# Fitting a minibinder to a PaaI family thioesterase

How does a helical binder grip a surface where greasy side chains lie among acidic groups and exposed backbone? It must cover the nonpolar patches while giving polar atoms partners to replace the water they lose. Here the surface belongs to a PaaI family thioesterase from Actinomycetota, and the binder has 71 residues.

Target sequence: MMAAFIPQSPFAVKLGIIAERLDADEVRLLLPWDPANTTIGDMVHGGATAALADVTVMAAAWAGADVPDDLRGVTTSMTVHYLAPARATDLIGVGRVLRRGKTLVNCDVDVVTPDGTAVAKAIATYKVG

Starting binder: GRELERRLERLIRRAREAGPSYARQFVKFASAMLRRAKGEEERERIRREYIAAGSQNLRRRLARKARRAGQ

Predicted starting complex, target first:
Amino acid sequence: MMAAFIPQSPFAVKLGIIAERLDADEVRLLLPWDPANTTIGDMVHGGATAALADVTVMAAAWAGADVPDDLRGVTTSMTVHYLAPARATDLIGVGRVLRRGKTLVNCDVDVVTPDGTAVAKAIATYKVG
Amino acid sequence: GRELERRLERLIRRAREAGPSYARQFVKFASAMLRRAKGEEERERIRREYIAAGSQNLRRRLARKARRAGQ
């Protein structure tokens, strides 16, 4: 019921994603470093990076939303551009709403390391309700 | 009843300490759902679900902090 917007979905829980900031204008989620999330050596798998981005889109869309009767929502599209490898590090998803329509929310996500290195950029559309 | 209400209130206070923006969203949604509930049984269900979710997020934050401090 409420797990999706306070990153409590089973997949977000499996990844260990932590909600650090959930302001209406900006959300910040943390994907902890975990060797189970690697591709080769200590490099974070691109799929884990994309999963953080997707969950961050959801959090951004809901942080500024009025609470609807139906708490269902879905990412309808997302493009991820991978900018740099991430090695043995936490990742931070920084999400912002670009445009809020009646049900469709366009979001921007920067995936960065704690020291600010840009790892990925995502643009997505999320449907609320 | 009163026991779940007190537990939720204590959790909200702890959540604010850990992250005020998270706590604000938590309270916004919990309050709206409780206000819309159609009876005490539904309110109790909502309280249990929110307590579980909020406690899990707090536990993960504390576990992460402990692991970083141990390195």

All structures and binding outcomes here are computed predictions, and none comes from an experiment. Each round makes swaps in the current lead, the best binder so far.

## Round 1: E49V/A53G

In the binder's third helix, Glu49 grazes target Met1 and Met2, while Ala53 rests against target Gln8. The variant is predicted to bind worse and is dropped. It has no reliable bound structure, but glycine removes a contacting methyl group and may loosen the helix.

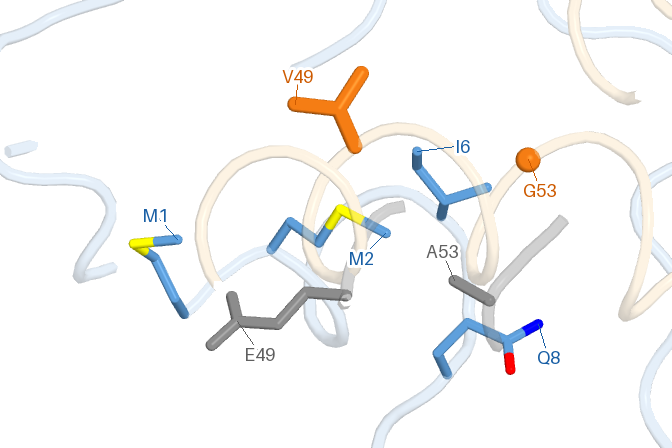
E49V/A53G overlaid on the lead's pose, with old side chains gray, new ones orange, and target Met1, Met2, Ile6 and Gln8 blue. Only one of the repeated predictions is pictured each time, with dashes for its possible hydrogen bonds; the text goes by what most predictions agree on, which may be fewer bonds.

## Round 2: E49V/A53M

The valine swap recurs, while binder Ala53, beside target Gln8, grows to methionine. This pair is also inferior by the score, and its placement is uncertain. Valine, a poor helix former, could be the shared liability, though it is never tested alone.

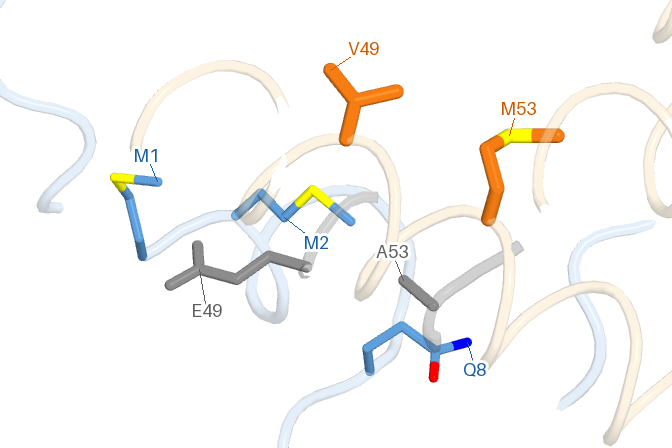
E49V/A53M overlaid on the lead's pose near target Met1, Met2 and Gln8.

## Round 3: Q25R/Y50L

Gln25, in the binder's second helix, hydrogen-bonds to the backbone of target Leu22 and Ala63. Tyr50, in the third, touches target Met2. A weaker binder is expected, so the lead stays. No dependable pose emerges, but arginine may be too long to reproduce glutamine's bridge.

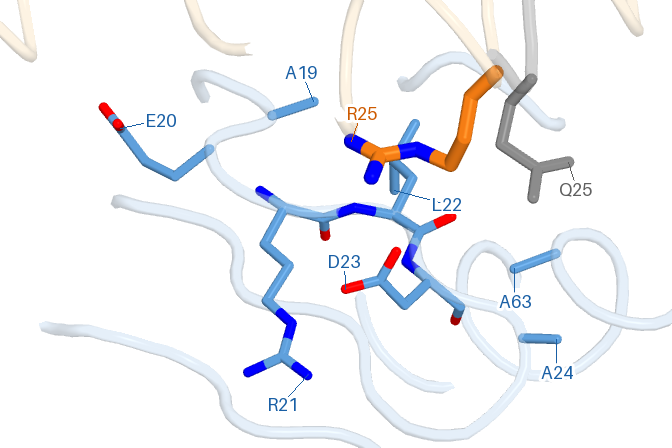
Q25R overlaid on the lead's pose near target Leu22, Asp23 and Ala63.

## Round 4: F29W/A53G

Binder Phe29, on helix two, nestles among target Phe5, Trp62, Val67 and Leu71, and binder Ala53 meets target Gln8. Predicted binding worsens, and neither swap is kept. With the geometry unresolved, either tryptophan's bulk or glycine's flexibility could be responsible.

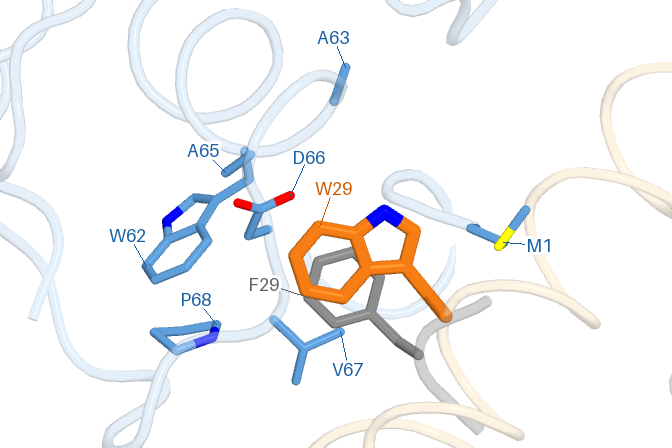
F29W with target Met1, Trp62 and Val67.

## Round 5: F26L

Phe26, on the binder's second helix, only brushes target Ile6. Leucine here is inferior by the score, leaving the starting design in the lead. The variant cannot be placed reliably, and the contacts do not explain the loss.

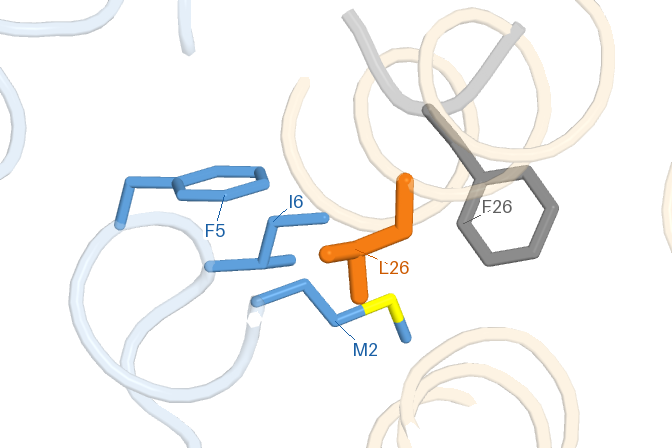
F26L overlaid on the lead's pose near target Met2, Phe5 and Ile6.

## Round 6: R64Y

Arg64, on the binder's third helix, lies against target Ile18 and Leu30 and forms a salt bridge with target Asp90. The variant is predicted to bind far better and becomes the current lead.

Tyr64 packs against all three residues, and binder Arg60 gains a hydrogen bond to the backbone of target Pro7. A broad, rigid ring probably covers this largely nonpolar patch well enough to outweigh the lost charge pair.

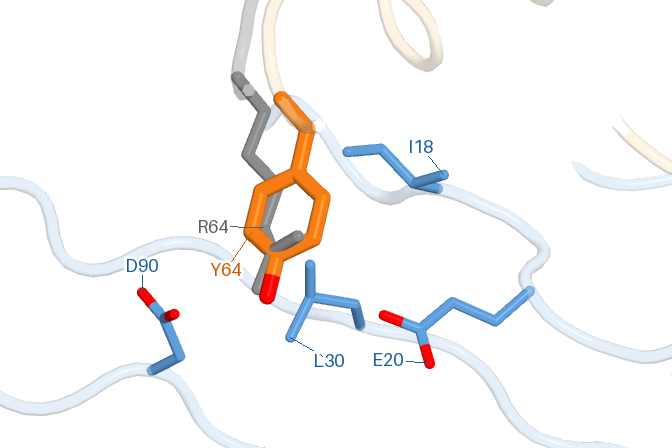
R64Y with target Ile18, Leu30 and Asp90.

## Round 7: K28W/Y64H

Binder Lys28, on helix two, hydrogen-bonds to the backbone of target Ala63 and Ala65. Binder Tyr64 covers the target's Ile18 patch. The pair is expected to make a far weaker binder and is discarded. The pose is uncertain, but tryptophan probably cannot copy lysine's bonds, and histidine offers a smaller, more polar ring.

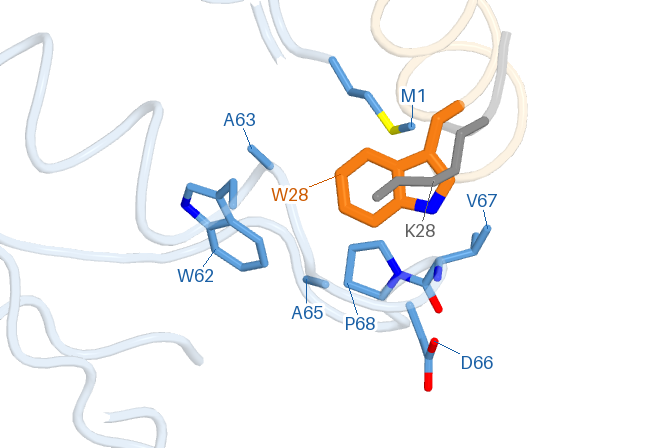
K28W with target Ala63, Ala65 and Val67.

## Round 8: K28L/R60S

Both binder residues hold target backbone: Lys28 at Ala63 and Ala65, and Arg60, from helix three, at Pro7 and Ile17. The result is far inferior by the score, and the lead stands. No trustworthy structure is available, though leucine's side chain cannot donate hydrogen bonds and serine is probably too short.

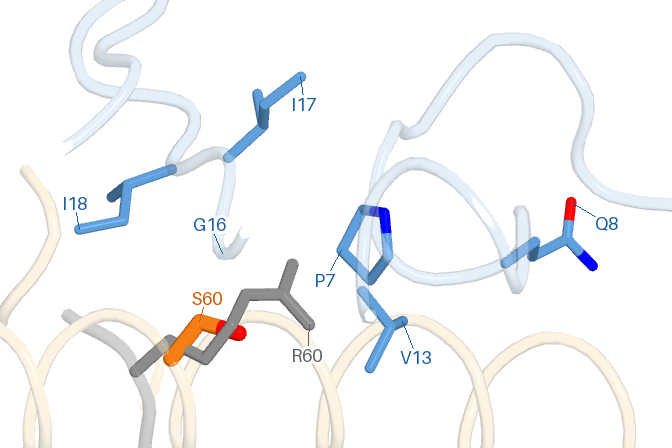
R60S with target Pro7, Ile17 and Ile18.

## Round 9: F29M/Y64F

Binder Phe29 occupies the hydrophobic cluster around target Trp62, while binder Tyr64 touches target Ile18, Leu30 and Asp90. This variant is predicted to bind worse and is set aside.

Met29 keeps target Phe5 and Leu71 but loses Trp62 and Val67. Phe64 trades target Asp90 for Pro32. Thinner packing, the missing hydroxyl or both may account for the decline.

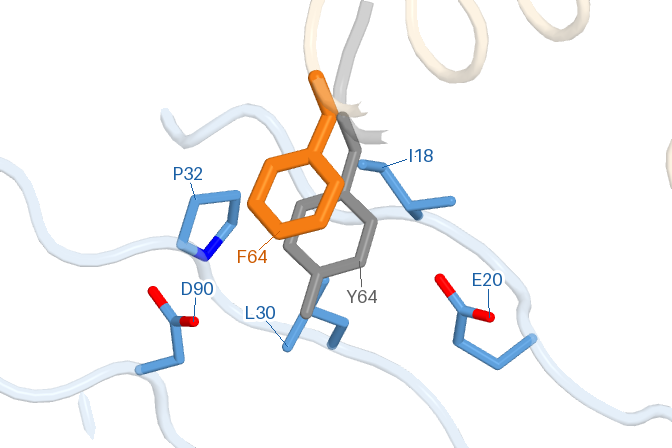
Y64F with target Ile18, Leu30, Pro32 and Asp90.

## Round 10: A32M/A53V

Binder Ala32, on helix two, touches target Val67, and binder Ala53 touches target Gln8. Enlarging both gives a weaker expected binder, so the alanines stay.

Met32 adds target Leu71 and Val53 adds target Met2. Binder Arg36 gains a backbone bond to target Asp69 but stops packing against Val67. The extra bulk may disturb a close fit.

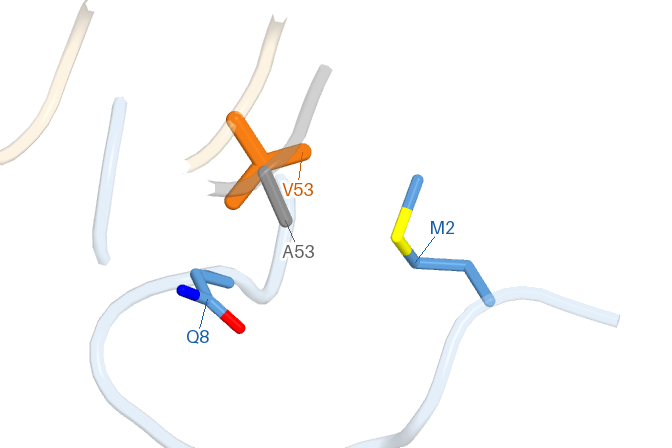
A53V with target Met2 and Gln8.

## Round 11: Y22K/R60K

Tyr22, on the binder's second helix, lies against target Ile6, Ala19 and Leu22, while binder Arg60 bonds to target backbone. Binding is predicted to be far worse, and the lead is unchanged. The pose is unresolved, but lysine plausibly replaces neither tyrosine's flat surface nor arginine's spread of hydrogen-bond donors.

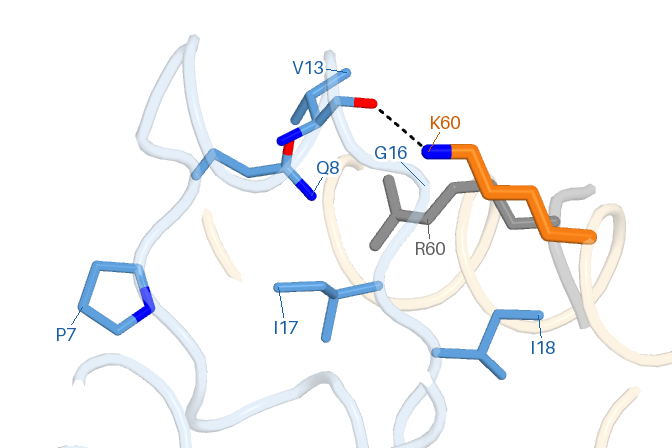
R60K with target Pro7, Ile17 and Ile18.

## Round 12: G19S/F26L

Neither Gly19, in a binder loop, nor binder Phe26 holds a consistent target contact in the current lead. Together the swaps are superior by the score, and both are carried forward.

Ser19 hydrogen-bonds to the backbone of target Glu20, and Leu26 settles against target Ile6. Because F26L alone scored worse in round 5, serine may supply the gain, although leucine could behave differently in this newer lead.

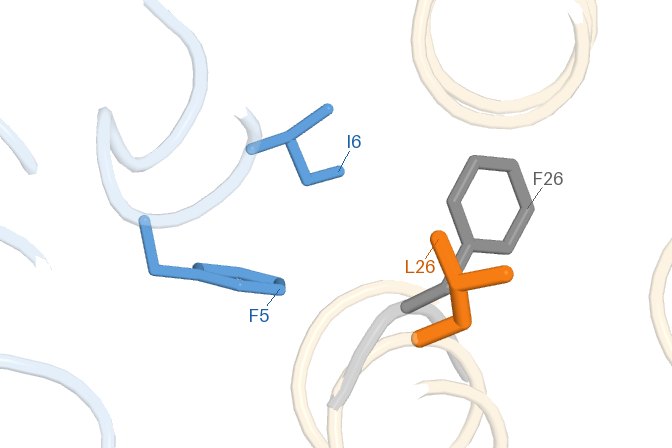
F26L with target Phe5 and Ile6.

## Round 13: S19N/N57Q

Binder Ser19 bonds to the backbone of target Glu20, and binder Asn57, on helix three, to that of target Ala19. The variant is expected to be a stronger binder and takes the lead.

Asn19 now bonds to the backbone of target Ala19. Gln57 bridges the backbone of target Ile17 and Ala19 and touches Pro7. Its extra reach may help, but neither swap is tested separately.

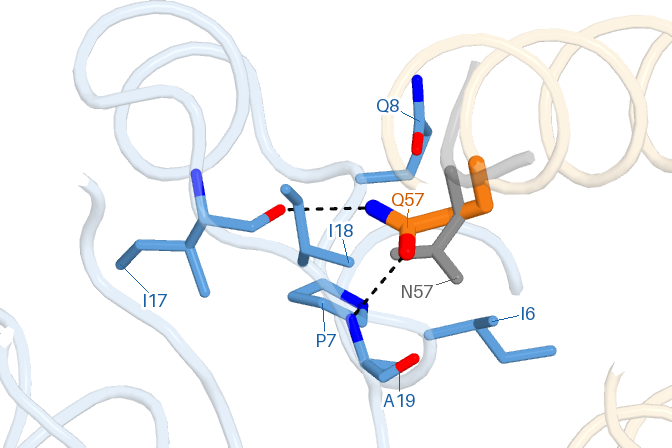
N57Q with target Pro7, Ile17 and Ala19.

## Round 14: R61I

Arg61, on the binder's third helix, leans on target Ile18 and pairs with target Glu20. With isoleucine the design is predicted to bind worse, so arginine remains.

Ile61 only skims target Ile18 and Ala19, and binder Tyr64 loses its hydrogen bond and packing with target Asp90. The short, uncharged side chain probably sacrifices both reach and a useful salt bridge.

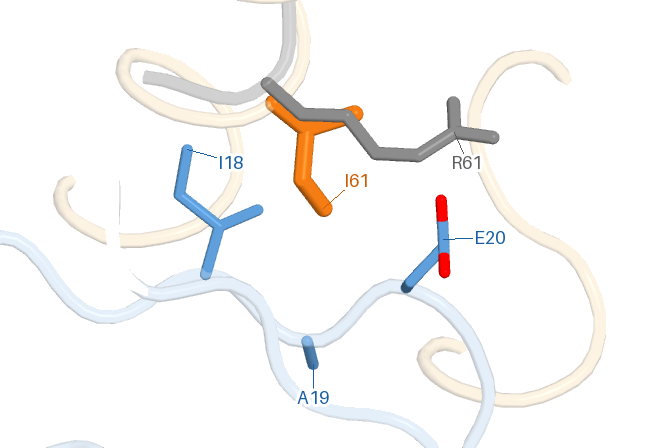
R61I with target Ile18, Ala19 and Glu20.

## Round 15: Y50W/Y64R

Binder Tyr50 touches target Met2. Binder Tyr64 now covers target Ile18, Leu30 and Pro32 and hydrogen-bonds to Asp90. By the score the variant is inferior, and both tyrosines stay.

Trp50 shifts to target Ala3 and Ile6, while Arg64 recovers its salt bridge but misses target Pro32. Round 6 suggests that losing the ring is costly, and tryptophan's own effect is unclear.

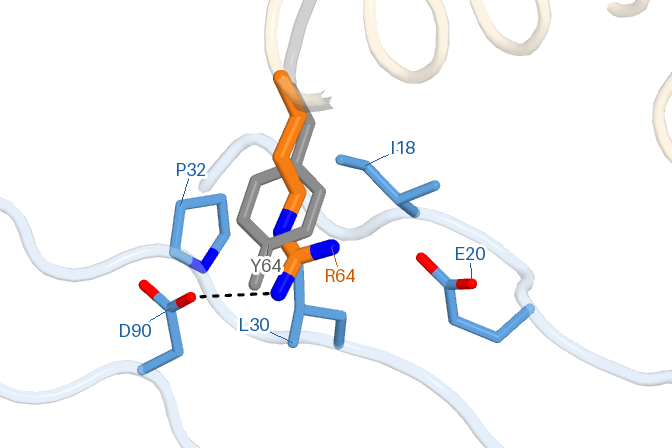
Y64R with target Ile18, Leu30, Pro32 and Asp90.

## Round 16: R61V/R67V

Binder Arg61 contacts target Ile18 and Glu20, whereas Arg67, further along the same helix, has no lasting target partner. The expected result is a weaker binder, and neither swap is kept. Val61 still meets target Ile18 but cannot form the salt bridge, a likely cost that echoes round 14.

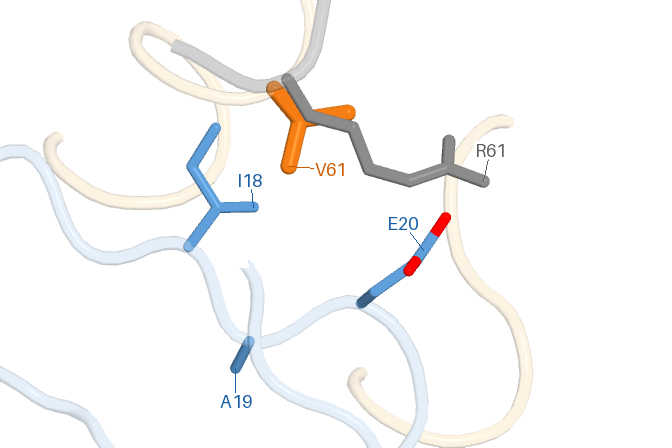
R61V with target Ile18, Ala19 and Glu20.

## The resulting design

The best design is the lead from round 13. It carries G19N/F26L/N57Q/R64Y and is predicted to bind far better than the start, with a confidently modelled interface.

Final binder: GRELERRLERLIRRAREANPSYARQLVKFASAMLRRAKGEEERERIRREYIAAGSQQLRRRLAYKARRAGQ

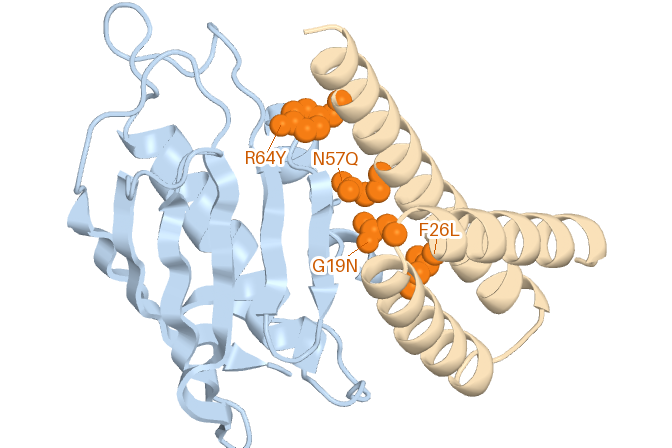
The final complex, with the target pale blue, the binder pale orange and side chains that differ from the start as orange spheres.

## What this target wants

The predictions favor aromatic rings over the nonpolar patches. The clearest case is binder Tyr64, covering target Ile18, Leu30 and Pro32 while bonding to Asp90. Paired swaps also support keeping binder Phe29 in the cluster around target Trp62, and binder Tyr22 against target Ile6 and Leu22.

Around these rings, the models favor side chains that donate hydrogen bonds to exposed target backbone: binder Asn19, Gln25, Lys28, Gln57 and Arg60, all judged through paired swaps. Binder Arg61 supplies reach and a charge partner for target Glu20. Binder Arg24 and Arg36 pair with target Asp23 and Asp69, though neither is varied.

The predictions argue against replacing the backbone-binding Lys28 and Arg60 with greasy or shorter residues, or putting branched nonpolar residues at binder position 61. Alanine remains the safer choice at binder positions 32 and 53, where added contacts bring no predicted gain.